Substitutions in a minibinder against Atu0303

The target is the UPF0102 protein Atu0303 from Agrobacterium fabrum.

Target sequence: MAVDGQSNKRRKAERRGHAAEYWAALYLLLKGYRILAIRYRTRLGEIDLIARKKDLIAIIEVKARASGGSAVDAVGFHSQQRIRAAADLWLSRRRDAGRFSLRFDIVAVLPRRLPQHFIDAF

Starting binder: MTRILRFTAEGDSEEEALRRLVALANAILAPDDDDGDAFRFIRLRLRRDPDGTWHVTFELERRQ

Predicted complex (target, then binder):
């Protein structure tokens, strides 16, 4: 049984999410972060953005919203597990890993508005 | 007096133009020991030419 309608909706949301990730990255740059990775993919999970400010590494989940009235959805438990696994892997590949603290944030991207940055969101 | 910084990039897709813009801005705007916001956001424009090329413009104001 084909689920063509659900597949098309998912692909449209994915494309919008990709643009949103770059918008979020620009916003973080304005806040003084350096972007270390965008769409860091591993076999364990995927991280939308990895950004650094001094000794802090922010692991960012980007939420793309169609309207400004929606609340920011929490990151689900399984998504959190995958993100944390990917973050541990990313950190394990760095020679300076012991220098950094990790923080898990959400950046919500809305049309025609500045993004909202939710620090320590999960 | 404020200074306006303008970054531009182009690409064959919206994502590519934005990706190139982020790479450019990341190289220029985020020094290692920046403690605060040195810039204020002015505008981000995304435009597609009739030939399919995407253009993005990112404008900032340097804080005094």
């Amino acid at each position: 049984m084909a689920v063509d309608g659900q597949s098309n909706k998912r692909r449209k949301a994915e494309r919008r999410g990709h643009a949103a990730e770059y918008w979020a990255a620009l916003y973080l740059l304005l806040k003084g972060y350096r972007i270390l990775a965008i769409r860091y993919r591993t076999r364990l999970g995927e991280i939308d953005l990895i950004a650094r400010k001094k000794d802090l590494i922010a692991i960012i989940e980007v939420k793309a919203r169609a309207s400004g009235g929606s609340a920011v959805d929490a990151v689900g438990f399984h998504s959190q597990q995958r993100i944390r696994a990917a973050a541990d892997l990313w950190l394990s590949r760095r020679r300076d890993a012991g220098r950094f603290s990790l923080r898990f944030d959400i950046v919500a991207v809305l049309p025609r508005r500045l993004p909202q940055h939710f620090i320590d969101a999960f | 007096m404020t200074r306006i910084l303008r970054f531009t990039a182009e690409g064959d897709s919206e994502e590519e133009a934005l990706r190139r813009l982020v790479a450019l801005a990341n190289a220029i705007l985020a020094p290692d020991d920046d403690d605060g916001d040195a810039f204020r956001f002015i505008r981000l424009r995304l435009r597609r030419d009739p030939d399919g090329t995407w253009h993005v413009t990112f404008e900032l104001e340097r804080r005094q």

All structures and effects on binding described here were predicted by computer, not measured.

The E15A/L21R/D37S/F41L mutant was predicted to bind far worse than the starting design. It gave no reliable complex, so only the old contacts offered clues. In the binder's helix, E15 had packed against target H18 and Y22 and formed a salt bridge with target R39, while L21 had rested on target L26. Removing that charge pair and putting arginine against a leucine were both plausible costs.

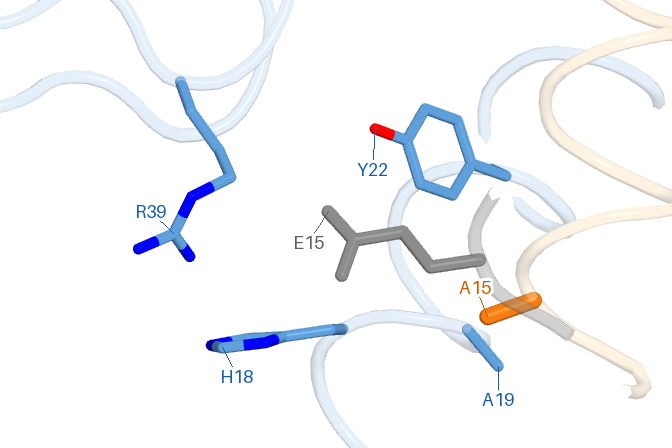
E15A near target H18, A19, Y22 and R39, with the old side chain gray, the new one orange and target residues blue. Each close-up shows one of several predicted models, with close polar atoms joined by dashes; some don't hold up in repeat predictions, and the text doesn't count them.

With F39T/F41L, the binder was expected to bind much more tightly than the starting design. Both positions lay in its second strand. L41 kept the phenylalanine's contact with target L30 but not with target L114, and residue 39 only grazed L30 either way. Binder E14 gained a hydrogen bond to target W23, and binder L46 packed on that ring, though binder L44 and L60 each lost a contact. Smaller side chains may have let the sheet settle differently. This became the best design so far.

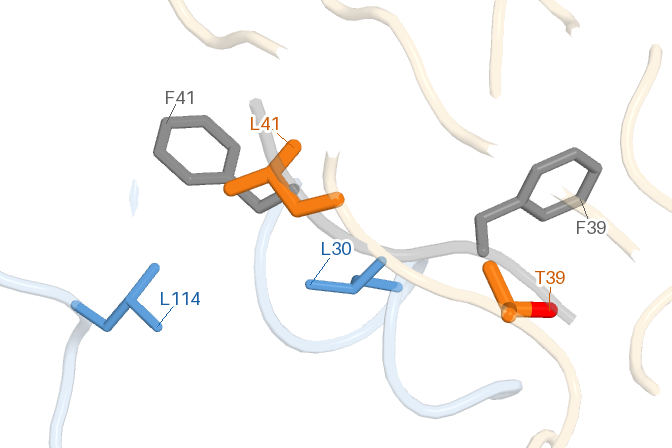
F41L and F39T with target L30 and L114.

Adding N26L/P31M/F58V was predicted to loosen the binder's hold greatly, and no dependable pose emerged. Binder N26 had packed on target L29 and I35 and hydrogen-bonded to the I35 backbone, which a leucine side chain cannot do. The mutant also replaced loop residue P31, which had lain against target Y33 and R34, and shrank third-strand F58, which had covered target L26.

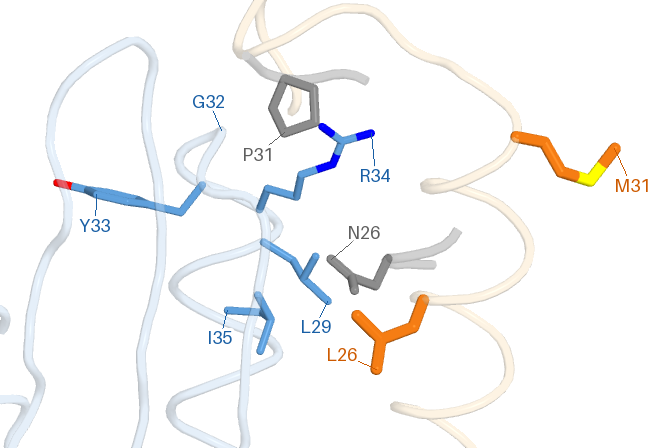
N26L and P31M with target L29, G32, Y33, R34 and I35.

For D34P/L46M, binding was expected to decrease relative to the best design so far. Binder M46 packed on target W23 as leucine had, and loop position 34 had no lasting target contact in either form. The contacts did not explain the decline.

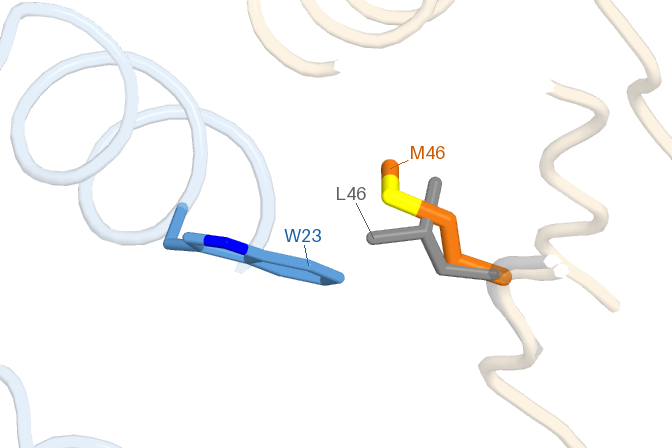
L46M beside target W23.

E15K/L18A came out as a large loss for predicted binding. Binder K15 still packed on target H18 and Y22, but brought a positive charge close to target R39. One helical turn along, L18 had touched both target Y22 and W23, whereas alanine reached only W23. Charge repulsion and thinner aromatic packing could each have contributed.

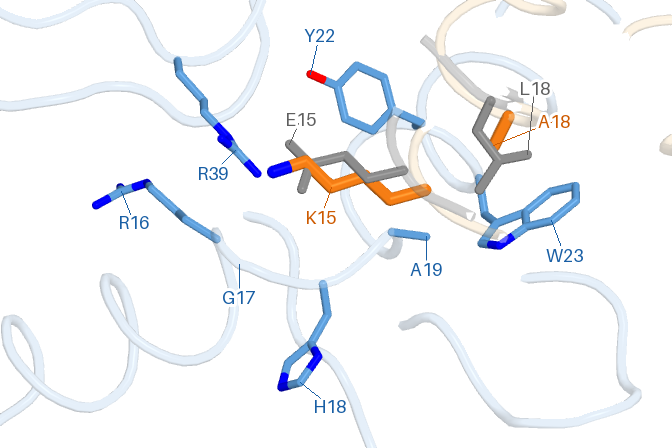
E15K and L18A with target H18, A19, Y22, W23 and R39.

The N26D/P31R/F58K mutant was judged far worse in predicted binding, with no trustworthy pose. Aspartate has asparagine's shape but lacks the amide NH2 that can donate a hydrogen bond to the target's backbone. Lysine at binder position 58 also put a charge where phenylalanine had met the hydrophobic target L26, and the proline beside target Y33 and R34 was gone.

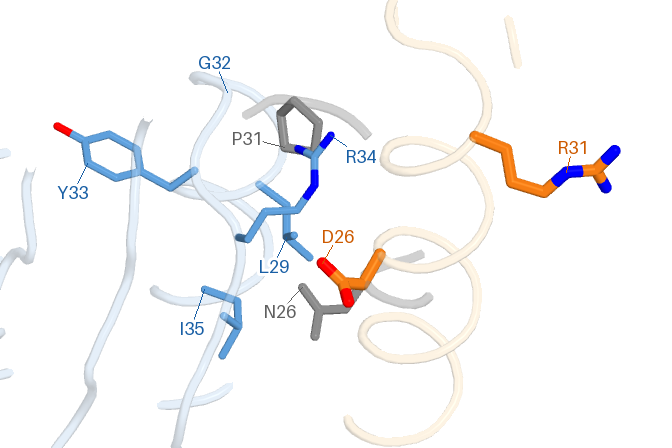
N26D and P31R with target L29, G32, Y33, R34 and I35.

A binder carrying L18M/L29V/D32S/R40K was expected to bind about as well as the best design so far, and it was not kept. M18 preserved the packing on target Y22 and W23, as suits a flexible hydrophobic residue of about leucine's size. In the binder's loop, S32 made a backbone hydrogen bond with target G32, while V29 and strand residue K40 gave up only glancing contacts.

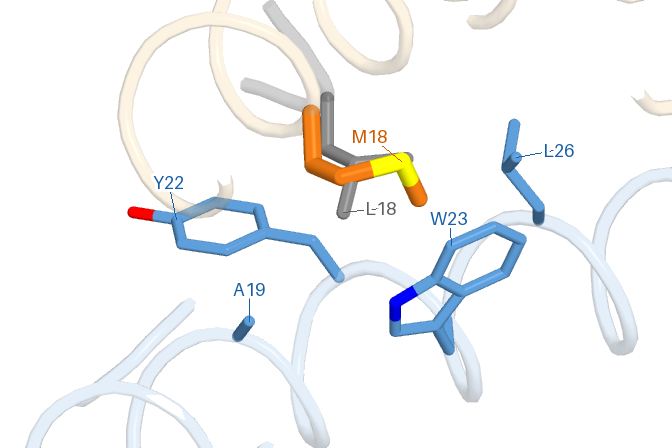
L18M with target A19, Y22, W23 and L26.

With L18V/N26D/R40K in place, the modelled hold on the target weakened sharply. Binder V18 still reached target Y22 and W23. D26 stayed on target L29 but lost both its packing and its hydrogen bond with target I35. Since R40K had appeared in a neutral mutant, I suspected the missing backbone bond or a poorer fit of the shorter, branched valine in the helix.

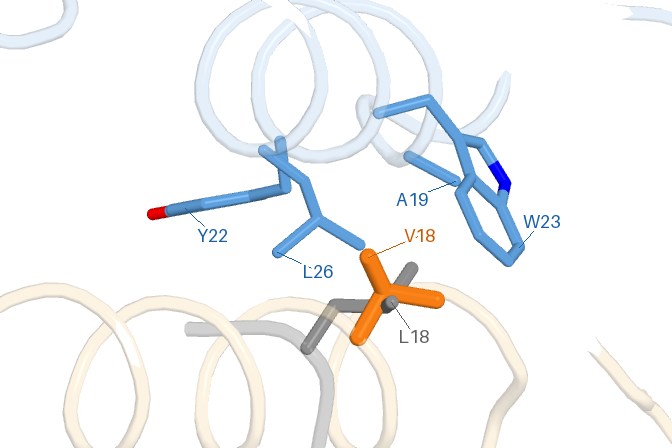
L18V with target A19, Y22, W23 and L26.

Binding of L18F/R40K/L41W was expected to fall far below that of the best design so far. The binder shifted on the target: F18 packed on target Y22 and L26 instead of Y22 and W23, and W41 lost the contact with target L30. Binder E14 and L46 also came away from target W23. The two larger rings may have been too bulky for the earlier arrangement.

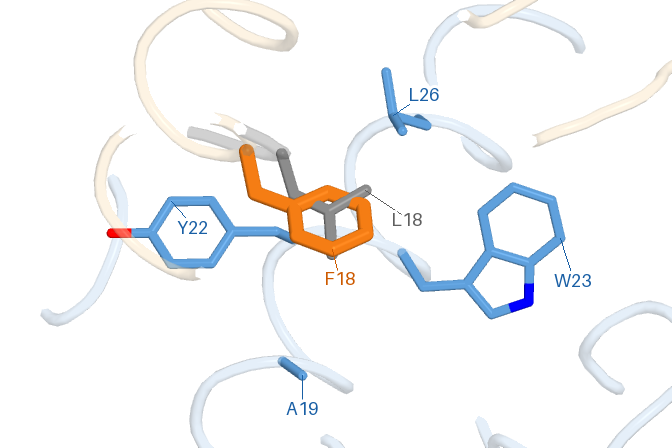
L18F with target A19, Y22, W23 and L26.

N26D/L29Y/P31R amounted to a heavy predicted loss. Binder Y29 made new contacts, packing on target L29 and L30 and hydrogen-bonding to the backbone of the former. However, D26 again let go of target I35, and R31 did not replace the proline's packing on target Y33 and R34. The tyrosine apparently could not make up for those losses.

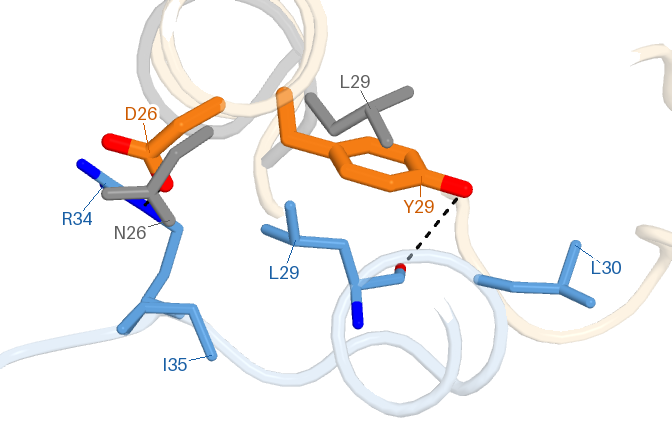
N26D and L29Y with target L29, L30, R34 and I35.

The L18K/A25F/N26Y mutant was also predicted to bind far worse, and could not be placed with confidence. It put a charge beside target Y22 and W23, enlarged a helix alanine that had only brushed target L29, and exchanged the asparagine bonded to target I35 for a large ring. Their separate effects could not be told apart.

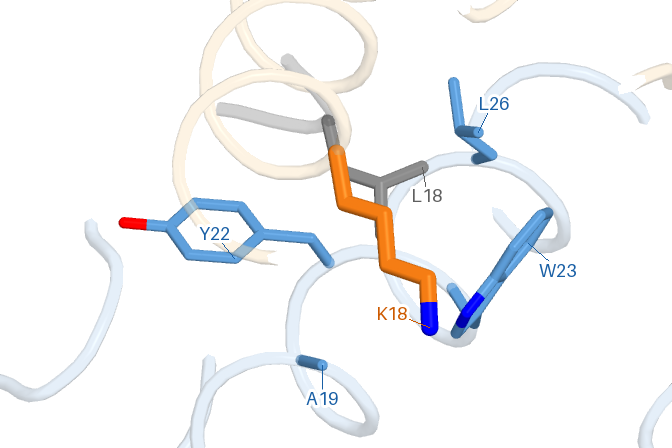
L18K, laid onto the earlier design's pose, with target A19, Y22, W23 and L26.

The binder with D34W/T53V/L60V was expected to bind more tightly than the best design so far, and took its place. Neither W34 in the loop nor V53 in the third strand touched the target consistently, and V60 only skimmed target L30, as leucine had. The gains lay elsewhere in the binder's loop: A30 packed on target R34, D32 formed a salt bridge with it, and A38 packed on target K31. Any benefit was probably indirect, perhaps through the shape of the loop or valine's preference for strands.

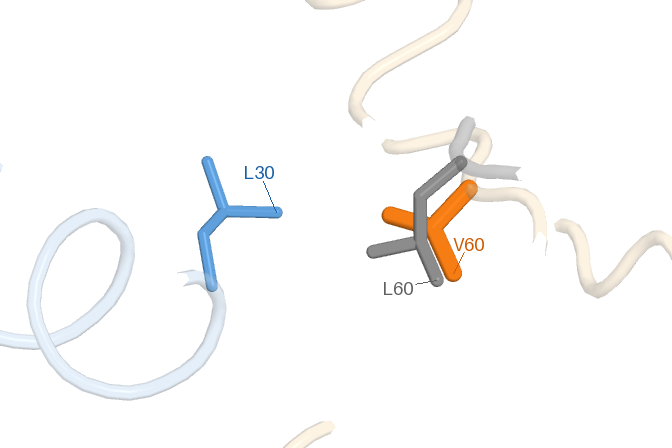
L60V beside target L30.

Introducing E15N/L41K was predicted to loosen the grip severely. Binder N15 kept target Y22 but lost H18, and K41 left target L30, a hydrophobic partner ill suited to lysine's charge. The pose moved, with binder E14 and L18 both losing target W23, while binder W34 and I42 took up contacts with target L30.

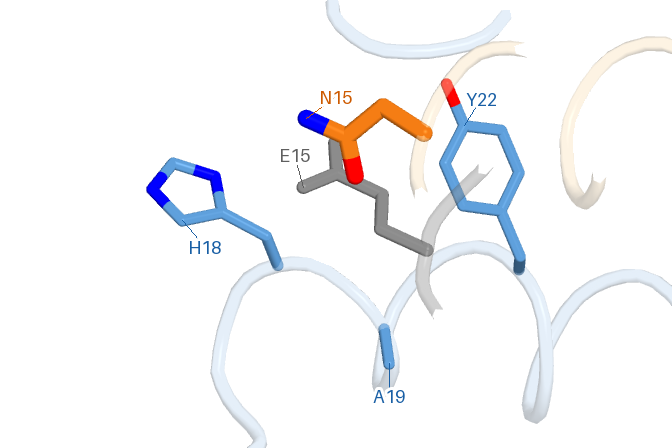
E15N with target H18, A19 and Y22.

With W34D/T39Y/R47Y/F58W, binding was expected to increase, and this mutant became the best design so far. Binder W58 offered a broader ring to target L26 and L30, the same pair phenylalanine had covered. Y39 kept threonine's packing and backbone hydrogen bond with target L30, and Y47 made no steady contact. The restored D34 formed a backbone hydrogen bond to target K53, and its loop neighbours joined in: D32 bonded to the backbone of target G32, D33 packed on target K54, and D37 paired with target K31. Binder E14 lost its contacts with target A19 and W23. An acidic loop facing lysines made chemical sense, though no single substitution could be credited.

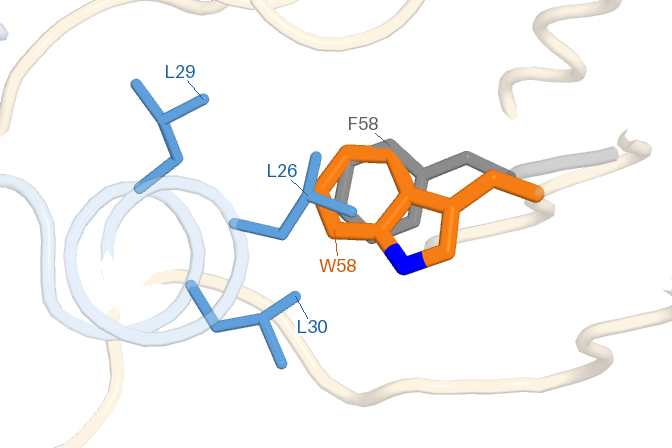
F58W with target L26, L29 and L30.

E15Y/D35A was a loss for predicted binding. Binder Y15 kept target H18 and Y22 and reached target R15 as well, but binder L18 lost Y22. In the loop, A35 gave up a faint contact with target K53, and the salt bridge from binder D37 to target K31 disappeared. The ring may have displaced useful packing, or the loop may have needed its charge.

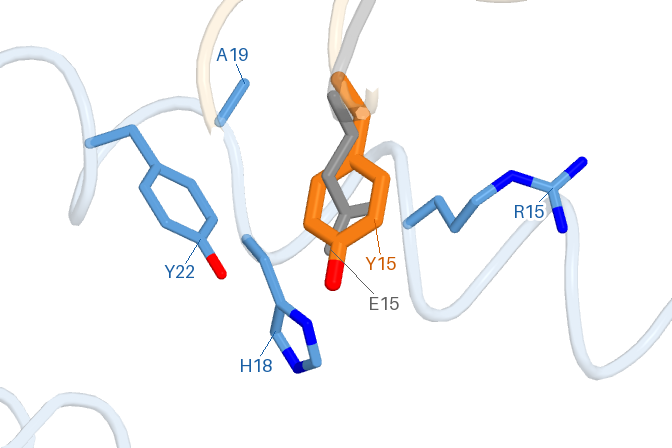
E15Y with target R15, H18, A19 and Y22.

The E15F/L21W/Y39I/L46E mutant was judged far worse in modelled binding and yielded no reliable pose. All four binder positions had touched the target. Tryptophan could have crowded the spot where L21 met target L26, and glutamate at 46 replaced a hydrophobic partner of target W23 with a charge.

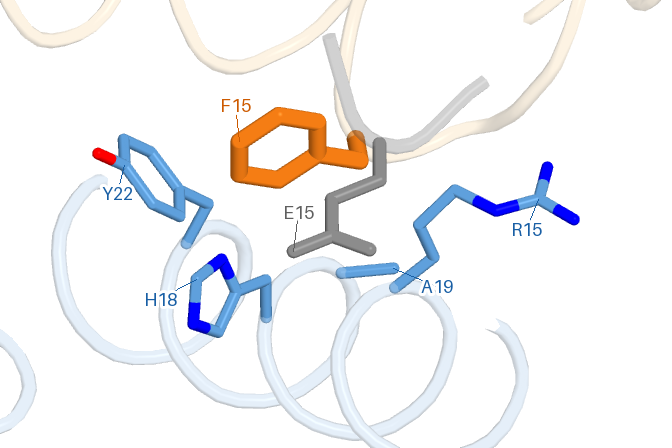
E15F with target R15, H18, A19 and Y22.

With L18K/D33E/D35N, the binder was expected to bind much more weakly than the best design so far. K18 still packed on target Y22 and W23, presumably through its carbon chain. E33 lost the aspartate's packing and hydrogen bond with target K54, and N35 made only faint contacts. Binder D34 and D37 also lost their bonds to target K53 and K31, and binder N26 stopped packing on target I35. Keeping the charge at 33 was thus not enough to keep the loop's contacts in this mutant.

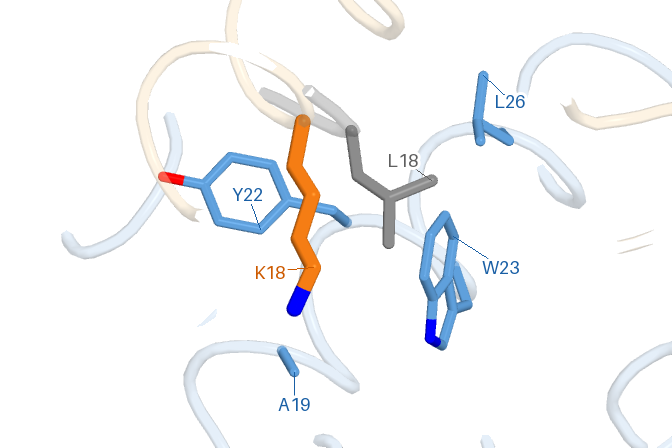
L18K with target A19, Y22, W23 and L26.

L21A/D34N was predicted to weaken the hold greatly. Binder A21 scarcely reached target L26, N34 lost the backbone hydrogen bond to target K53, and binder D32 lost its bond with target G32. Since position 34 had accepted tryptophan in an earlier improvement, I leaned toward the lost leucine packing as the larger cost, although the loop had changed its contacts since then.

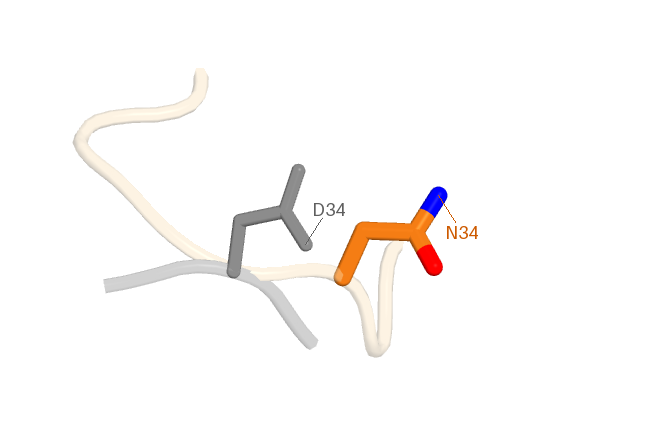
D34N, with the old binder laid onto the new pose and no target residue close enough to be drawn.

For L18K/R19H/D33T/D34E, binding was expected to decrease. Binder K18 packed on target A19, Y22 and W23, and helix residue H19 added a hydrogen bond to Y22 while keeping arginine's packing there. But T33 left target K54, E34 only grazed target K31 and K53, and binder D37 and L46 lost target K31 and W23 respectively. The loop's lost contacts, or a charge among the aromatic rings, probably outweighed the gains.

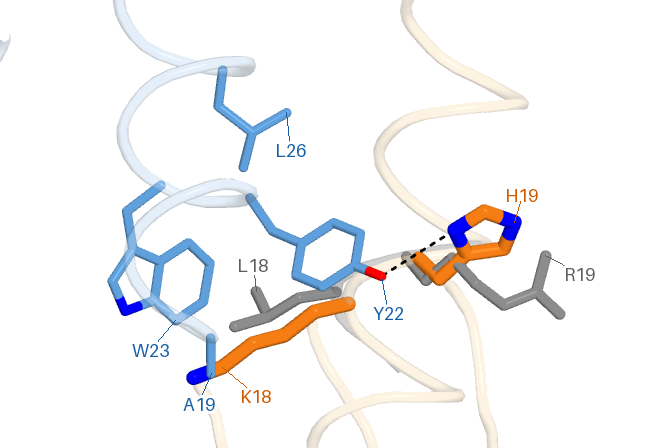
L18K and R19H with target A19, Y22, W23 and L26.

The best design overall was the W34D/T39Y/R47Y/F58W mutant, which differed from the start by F39Y/F41L/R47Y/T53V/F58W/L60V. It was predicted to bind far better than the starting design, with a confidently modelled interface.

Final binder: MTRILRFTAEGDSEEEALRRLVALANAILAPDDDDGDAYRLIRLRLYRDPDGVWHVTWEVERRQ

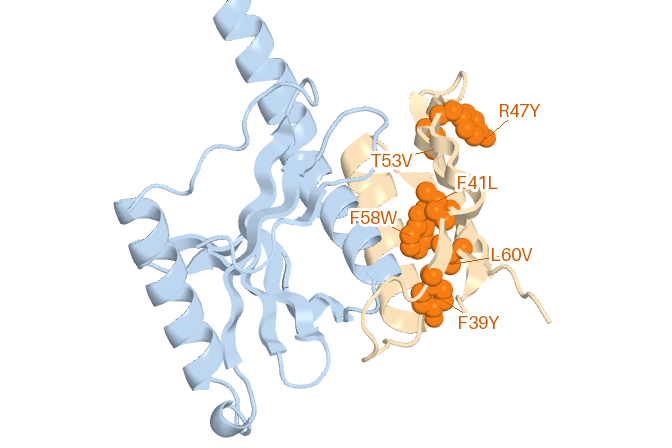
The final complex, with the target pale blue, the binder pale orange and side chains that differ from the start as orange spheres.

The predictions favored a binder that covered the target's helical patch of Y22, W23, L26 and L30 with well-fitted hydrophobic side chains. In the binder's helix that meant leucine or perhaps methionine at 18, leucine at 21 and the unchanged valine at 22. In its sheet it meant leucines at 41, 44 and 46, an aromatic ring at 58, valine at 60, and the backbone of residues 38 and 39 bonded to target L30. Around this patch they favored binder E15 beside target H18 and Y22, N26 bonded to the backbone of target I35, and loop aspartates at 33, 34 and 37 facing target K54, K53 and K31.

Every mutant that replaced binder E15, L21, N26 or P31 was predicted to bind worse, as were those that put charges at 18, 41, 46 or 58, large rings at 18, or tryptophan at 41. Because substitutions always came in groups, these were patterns across mutants rather than isolated effects.